# A minibinder against a CRM domain-containing protein

The target is a CRM domain-containing protein.

Target sequence: MIQLSSKERAFLRKLAHNLEPIVRIGKDGIDENVLKSIAEVVKKRELIKVKILQNSSVEIDREMADEIARDTKSVFVDRIGKILIFFKPKTTKDAKITPEFNEFRKSRKNKR

Starting binder sequence: SLDYQKFFVKLYDRVVEEAKKQGLSKKEVKEIADIVEDMLFEMFLIQLQLDQEEEEEEEEEENQ

Here is the predicted structure of the unmutated complex.
């Protein structure tokens, strides 16, 4: 199973610290509209927070978070309470988070 | 190792520009751009897998 390393997750979690959740999962749970919303915003913003509202009966374990990431063509970063964090590298010149993440990965490999 | 993100950003721009030169419709250009974006994401996943395999190989050498 392909996953971010713990150091990669920690790096992205730090960048996500001041972000506000922009997708919310309510009592209707995760449906096609929620998945479409996640896919659209993660593609545009690279790194997003998804909030599971208190009225949701959805239980999100690691496997379900990975499934959401797969369905939205993104990678699951971490869960902090009711917040899920997802990342998707961006292909355009206006990318902001992806270049920082790639530089982190290069420095972590310590290629001399 | 090759910086695939930089490579695919340039590739994306060139593919889109060439599609427009060939007279493809706006819809066709969008479809091609989506394919390139999908390829970039798949390459990202491959990079993560290669990093994991590289770490496993290093551990095996140390244990032998």
């Amino acid at each position: 199973m392909i996953q971010l390393s713990s150091k990669e997750r920690a790096f992205l979690r730090k960048l996500a610290h001041n972000l506000e959740p922009i997708v919310r999962i309510g009592k209707d749970g995760i449906d096609e509209n929620v998945l479409k919303s996640i896919a659209e915003v993660v593609k545009k913003r690279e790194l997003i927070k998804v909030k599971i509202l208190q009225n949701s009966s959805v239980e999100i374990d690691r496997e379900m978070a990975d499934e959401i990431a797969r369905d939205t063509k993104s990678v699951f970063v971490d869960r902090i309470g009711k917040i899920l964090i997802f990342f998707k590298p961006k292909t355009t010149k206006d990318a902001k988070i992806t270049p920082e993440f790639n530089e982190f990965r290069k420095s972590r490999k310590n290629k001399r | 190792s090759l910086d695939y993100q930089k490579f695919f950003v340039k590739l994306y721009d060139r593919v889109v520009e060439e599609a427009k030169k060939q007279g493809l419709s706006k819809k066709e250009v969008k479809e091609i751009a989506d394919i390139v974006e999908d390829m970039l994401f798949e390459m990202f996943l491959i990079q993560l897998q290669l990093d994991q395999e590289e770490e496993e190989e290093e551990e095996e050498e140390e244990n032998q």

Nothing here has been tested at the bench: the structures and all effects on binding are computed predictions.

## The Lys43 and Thr91 edge of the target

The first step, Glu37Val/Leu40Gly/Glu57Ala in the binder's second helix, is predicted to make the binder stickier toward the target. Glu37 forms a salt bridge with target Lys43 and also touches Thr91, whereas valine keeps only the packing against Lys43. Glycine at 40 nearly gives up leucine's contact with Thr91, which binder Phe8 now packs against. Position 57 has no lasting contact in either form. Smaller side chains may let the first helix settle against the target, but no single mutation can be credited. All three are kept in the incumbent, the best design so far.

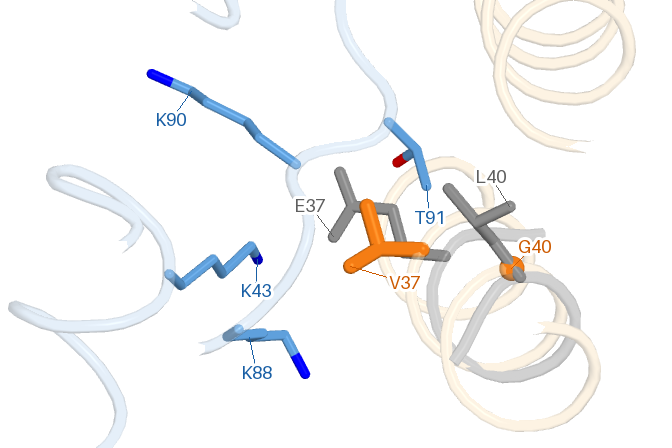
Glu37Val and Leu40Gly near target Lys43, Lys88, Lys90 and Thr91, with old side chains in gray, new ones in orange and target residues in blue. The close-ups each come from a single predicted structure, whose polar contacts are dashed; the text counts only contacts that most of the models share.

## The nonpolar center and its rim

Once Phe44Tyr is made, the predicted interaction is severely undermined. Binder Phe44 lies in a nonpolar patch formed by target Val75, Phe87, Pro89 and Phe101. With tyrosine there is no reliable model of the complex, so contacts cannot show the cause. In this setting the added hydroxyl may lack room or a hydrogen-bonding partner. The incumbent stands.

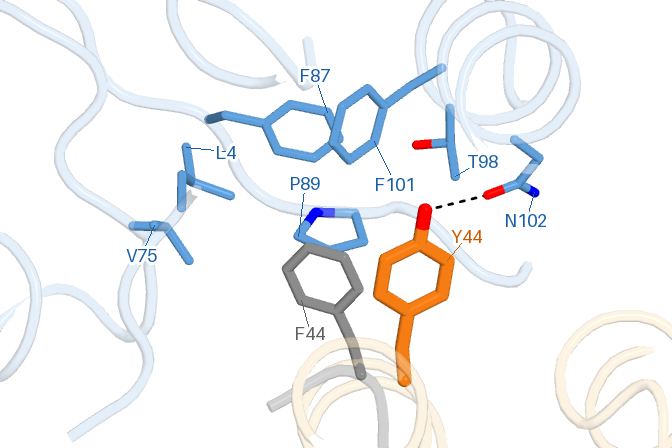
Phe44Tyr among target Val75, Phe87, Pro89 and Phe101.

Tyr12Ser, in the binder's first helix, reduces predicted target engagement relative to the incumbent. The tyrosine rests on Thr92 in a target loop, while serine only grazes neighboring Thr91. Serine is probably too short to cover this surface, and Tyr12 stays.

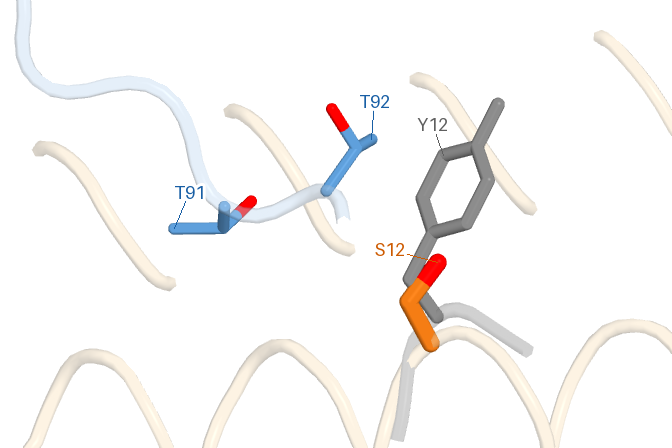
Tyr12Ser beside target Thr91 and Thr92.

Carrying Leu2Pro/Gly40Val/Phe44Ile, the binder is predicted to interact far more weakly than the incumbent, and it cannot be placed with confidence. Leu2, in the binder's opening loop, has no stable contact to lose, and Gly40 only skims target Thr91. Removing the ring at 44 from the nonpolar patch is a plausible cause, though valine could also crowd the space at 40. The set is discarded.

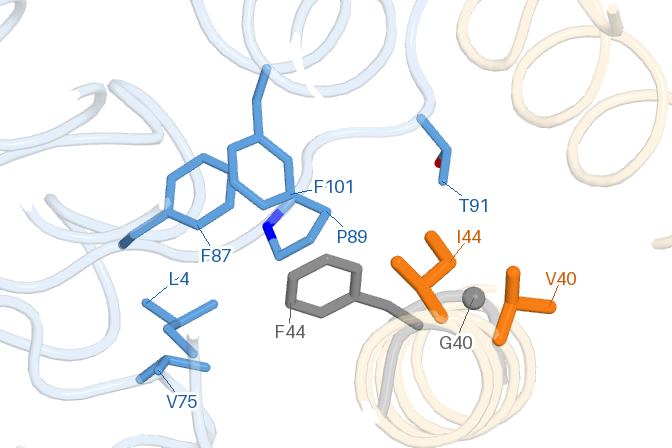
Phe44Ile and Gly40Val near target Val75, Phe87, Pro89, Thr91 and Phe101.

Introducing Glu55Asp leaves the predicted affinity essentially unchanged. Glu55, far along the binder's second helix, pairs with target Arg108. Aspartate has the same charge but is a methylene shorter, and it holds no steady contact. This outlying salt bridge seems to contribute little, and the incumbent is retained.

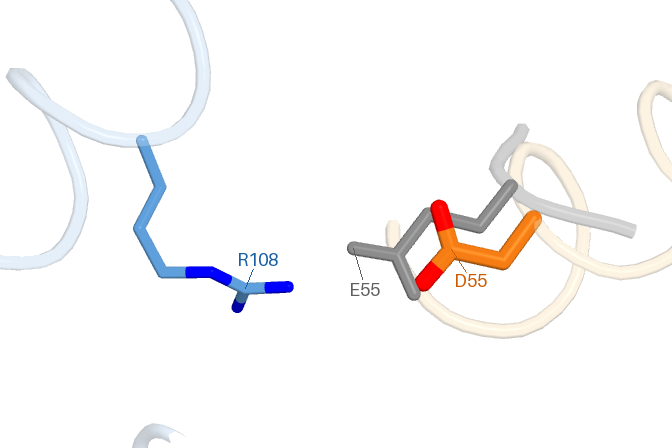
Glu55Asp opposite target Arg108.

The model estimates that Phe41Ile greatly diminishes binding. Binder Phe41, a helical turn from Phe44, lies across target Lys73, Ser74, Val75 and Pro89. The isoleucine variant yields no trustworthy complex. Isoleucine branches right next to the backbone, and its shape may fit poorly where the helix meets the target. It is not adopted.

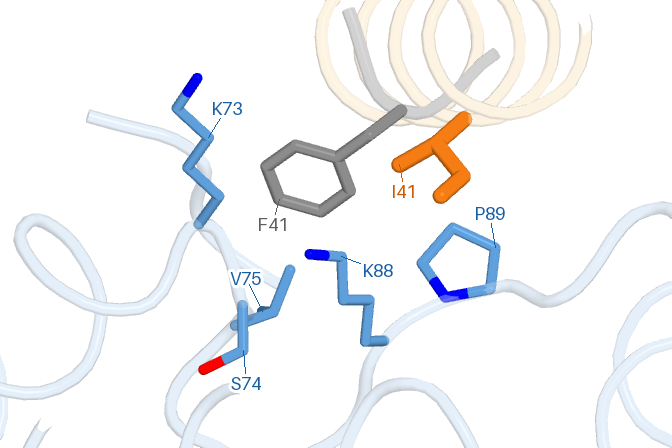
Phe41Ile near target Lys73, Ser74, Val75 and Pro89.

## Target residues 90 to 105 and the N-terminal segment

Gln5Tyr is predicted to make the binder cling more tightly. Gln5, early in the binder's first helix, hydrogen-bonds to the backbone of target Lys90 and packs against Thr98. Tyrosine preserves both interactions and adds packing on Thr91 and Asn102. Elsewhere, binder Asp13 comes against target Lys93, while binder Asp3 loses its salt bridge to Lys106. The likely benefit is a broad ring that fills the space between the target's loop and helix while still supplying a polar group. Tyr5 joins the incumbent.

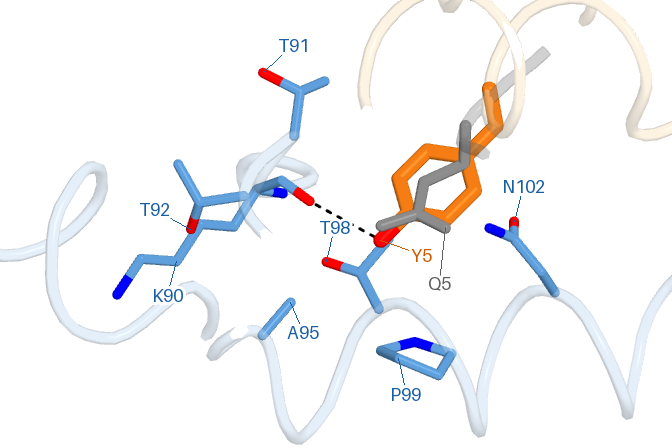
Gln5Tyr among target Lys90, Thr91, Thr98 and Asn102.

With Leu48Phe in place, the modelled interaction is badly weakened. Leu48, in the binder's second helix, packs against Ile2 and Leu4 near the target's N-terminus. Phenylalanine leaves the binding arrangement unresolved. It is also hydrophobic, so its larger, rigid ring is the more likely problem. Leucine remains.

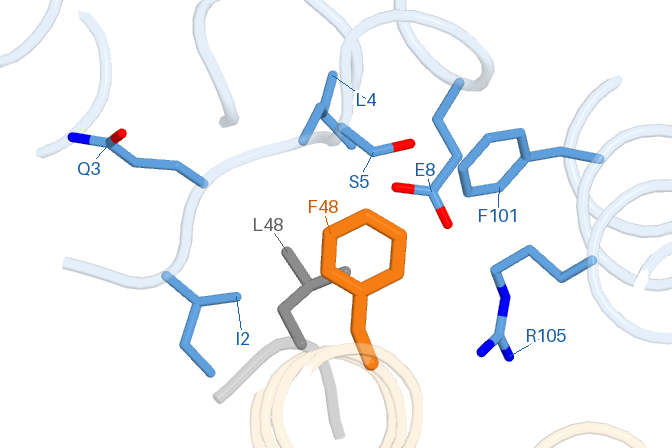
Leu48Phe near target Ile2, Leu4, Phe101 and Arg105.

Predicted engagement with Asp13Ser is comparable to the incumbent's. Binder Asp13 packs against target Lys93 and forms a salt bridge with it, whereas serine hardly reaches the lysine. Meanwhile binder Asp3 recovers its pairing with target Lys106. The two changes may offset each other, or both charge pairs may be worth little. Asp13 is kept.

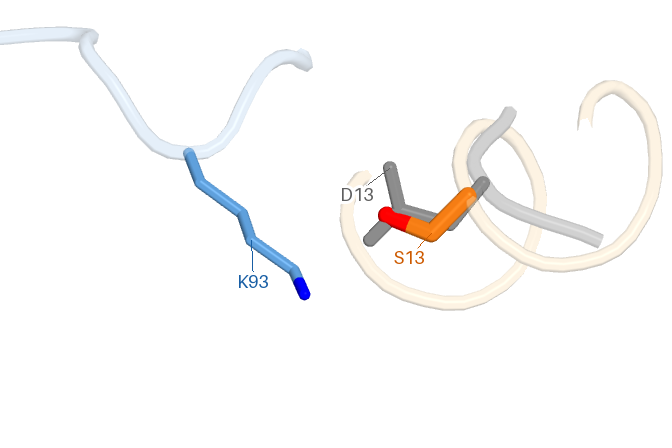
Asp13Ser beside target Lys93.

Carrying Gln47Glu, the binder forms a predicted interaction that roughly matches the incumbent's. A negative charge near target Arg105 might seem attractive, but glutamate, like the glutamine it replaces, makes only glancing contact with it. No salt bridge appears, and the mutation is left behind.

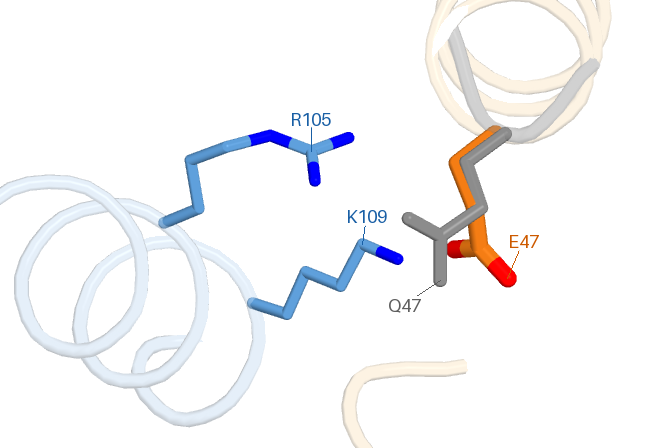
Gln47Glu near target Arg105 and Lys109.

Introducing Leu45Trp sharply lowers the predicted affinity. Binder Leu45 sits between positions 41 and 48 on the contact face and packs against target Ile2. No dependable complex emerges with tryptophan, whose indole is probably too bulky for this site. The incumbent is unchanged.

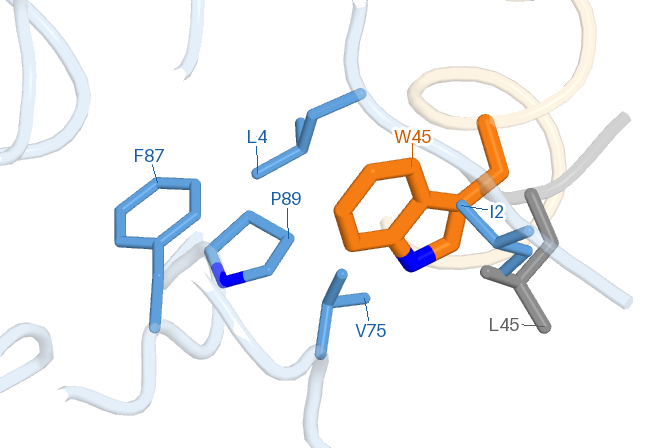
Leu45Trp near target Ile2, Leu4, Val75 and Pro89.

The model estimates that Gln52Ile diminishes binding. Binder Gln52 brushes target Met1, Ile2 and Gln3. Isoleucine retains only a faint touch on Gln3, and binder Gln49 loses its packing on target Ile2, although the salt bridge from binder Asp3 to Lys106 returns. A nonpolar side chain seems to find little to bury at this edge, and it is not kept.

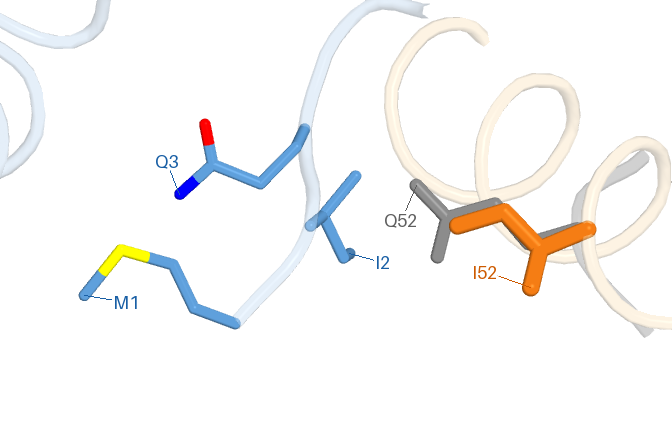
Gln52Ile beside target Met1, Ile2 and Gln3.

## The surface around target Pro89

Phe44Met is predicted to make the binder much less sticky. Methionine touches target Pro89 and Thr98 but gives up the ring's contacts with Val75, Phe87 and Phe101. Binder Leu48 trades target Ile2 and Leu4 for Phe101, and binder Asp3 picks up polar contacts with Asn102 and Lys106. These gains do not compensate, which suggests that a flexible chain cannot stand in for an aromatic face here. Phe44 stays.

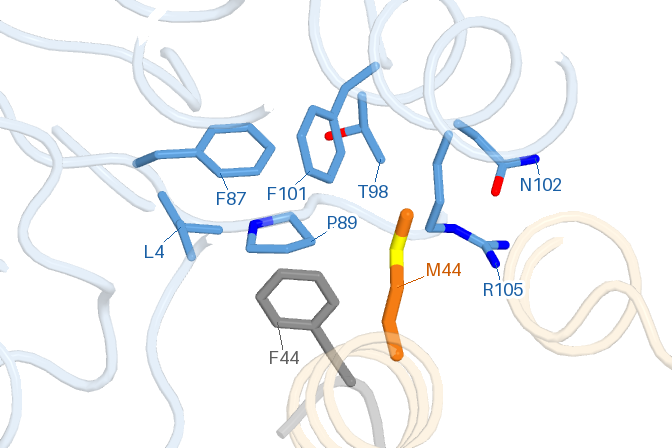
Phe44Met among target Phe87, Pro89, Thr98 and Phe101.

Once Phe41Ala is made, the predicted interaction is strengthened. Of the phenylalanine's partners, target Lys73, Ser74, Val75 and Pro89, alanine keeps only Pro89. The rest of the interface shifts too. Binder Phe44 leaves Val75 and Leu48 leaves Ile2 and Leu4, while binder Asp3 gains a hydrogen bond to Asn102 and salt bridges to Arg105 and Lys106.

A methyl group may let the binder reseat toward the target helix bearing those residues. Isoleucine fares far worse at this position, perhaps because it offers neither the flat surface of phenylalanine nor the clearance of alanine. Ala41 is carried forward.

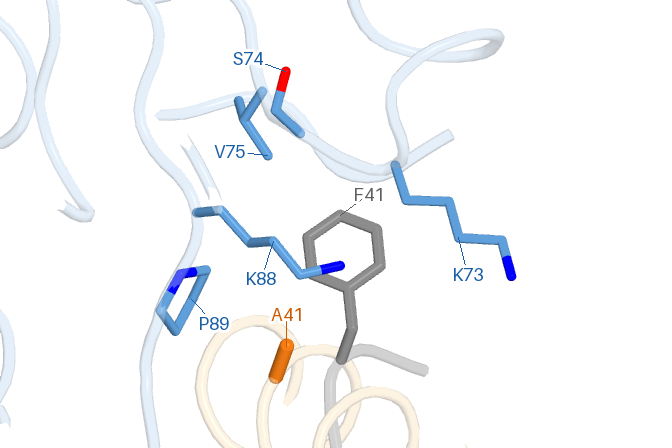
Phe41Ala near target Lys73, Ser74, Val75 and Pro89.

Phe8Leu/Tyr12His/Phe44Tyr/Gln52Asn improves predicted engagement relative to the incumbent. In the binder's first helix, Leu8 and His12 preserve their predecessors' packing on target Thr91 and Thr92, respectively. Tyr44 keeps the ring against Pro89, Phe101 and Asn102, lets go of Thr98, and adds hydrogen bonds to Asn102 and Arg105. Asn52 replaces light contacts with target Ser5 and Arg108 by a hydrogen bond to Glu8.

Elsewhere, backbone hydrogen bonds link binder Tyr5 to target Lys90 and binder Asp34 to Lys43. Binder Asp3 and Gln47 lose their hold on Arg105, and Asp3 nears the like-charged target Glu103. All four mutations enter the incumbent, with no way to divide the credit. Phe44Tyr alone is very unfavorable in the earlier design, so context matters: the shift that accompanies Ala41 may have brought the hydroxyl within reach of polar partners.

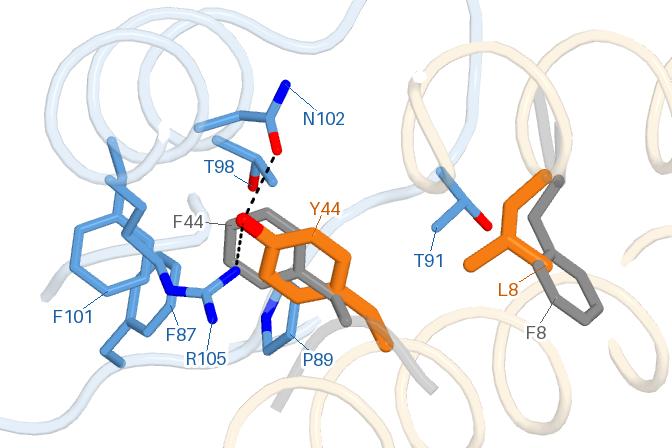
Phe44Tyr and Phe8Leu near target Pro89, Thr91, Phe101, Asn102 and Arg105.

Carrying Glu42Gln, the binder is expected to bind about as well as the incumbent. Glu42, in the second helix, has no persistent partner, while glutamine hydrogen-bonds to the backbone of target Lys73. The new bond brings no clear benefit, possibly because it merely replaces one to water. Glu42 remains.

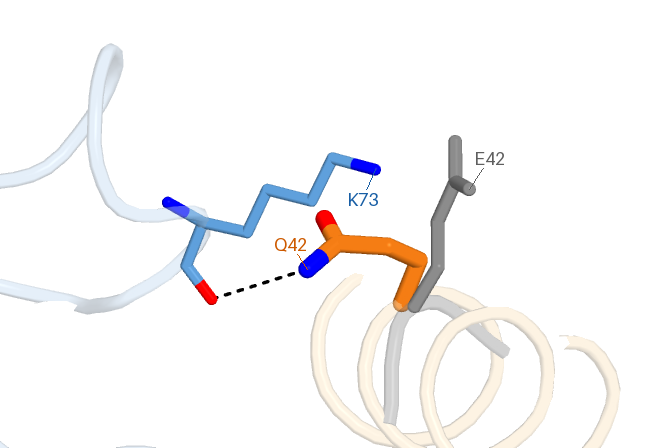
Glu42Gln beside target Lys73.

Introducing Leu8Tyr/Val37Ser/Tyr44Ile greatly decreases the predicted affinity. Binder Tyr8 still packs on target Thr91, but Ser37 only skims Lys43, where valine packs, and Thr91. Ile44 holds on to Pro89 while losing Phe101, Asn102 and Arg105, and binder Tyr5 loses its hydrogen bond to Lys90. Although the mutations are not separated, the result agrees with the poor showing of every nonaromatic residue tried at 44. The incumbent stands.

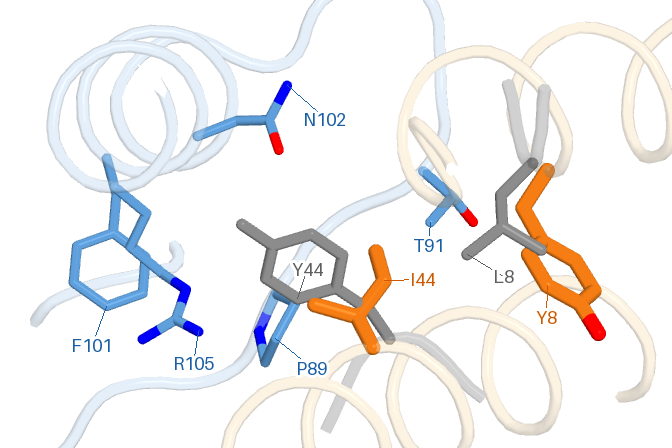
Tyr44Ile and Leu8Tyr near target Pro89, Thr91, Phe101, Asn102 and Arg105.

## The whole interface

The best design overall carries Gln5Tyr/Phe8Leu/Tyr12His/Glu37Val/Leu40Gly/Phe41Ala/Phe44Tyr/Gln52Asn/Glu57Ala. It is predicted to bind far better than the starting design, and its interface is modelled with confidence.

Final binder sequence: SLDYYKFLVKLHDRVVEEAKKQGLSKKEVKEIADIVVDMGAEMYLIQLQLDNEEEEAEEEEENQ

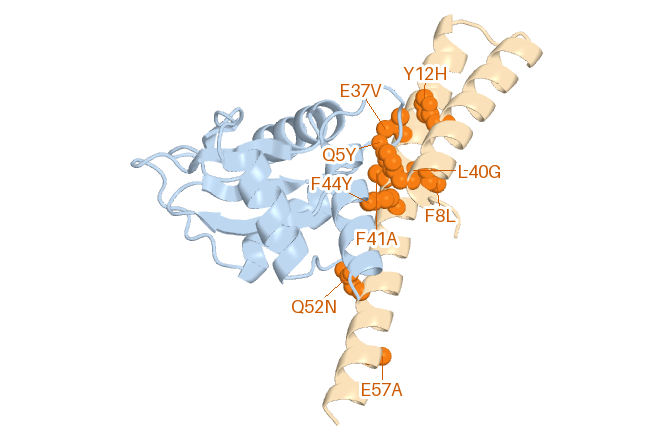
The final complex, with the target in pale blue, the binder in pale orange and the side chains that differ from the start as orange spheres.

## What the target wants from a binder

The predictions favor two aromatic anchors. Binder position 44 needs a ring against target Pro89 and Phe101, with tyrosine favored only in the later setting, where its hydroxyl reaches Asn102 and Arg105. Position 5 favors a tyrosine that packs between target Thr91, Thr98 and Asn102 and hydrogen-bonds to the Lys90 backbone.

Around these anchors, fit appears to matter more than bulk. Alanine is preferred at binder position 41, next to target Pro89. Leucine suits 45, which finally rests on target Ile2, Val75 and Pro89, and also 48, on Leu4, Glu8, Phe101 and Arg105. Position 12 seems to need enough reach to cover target Thr92, as tyrosine and histidine have, and 52 appears to prefer a polar amide. Leu8, Val37 and Gly40 belong to the favored design but are assessed only in combinations.

The predictions argue against isoleucine at 41 or 52, nonaromatic residues at 44, tryptophan at 45, phenylalanine at 48 and serine at 12. Acidic binder residues complement the target's many lysines and arginines, but the polar substitutions tried at 13, 42, 47 and 55 make little predicted difference.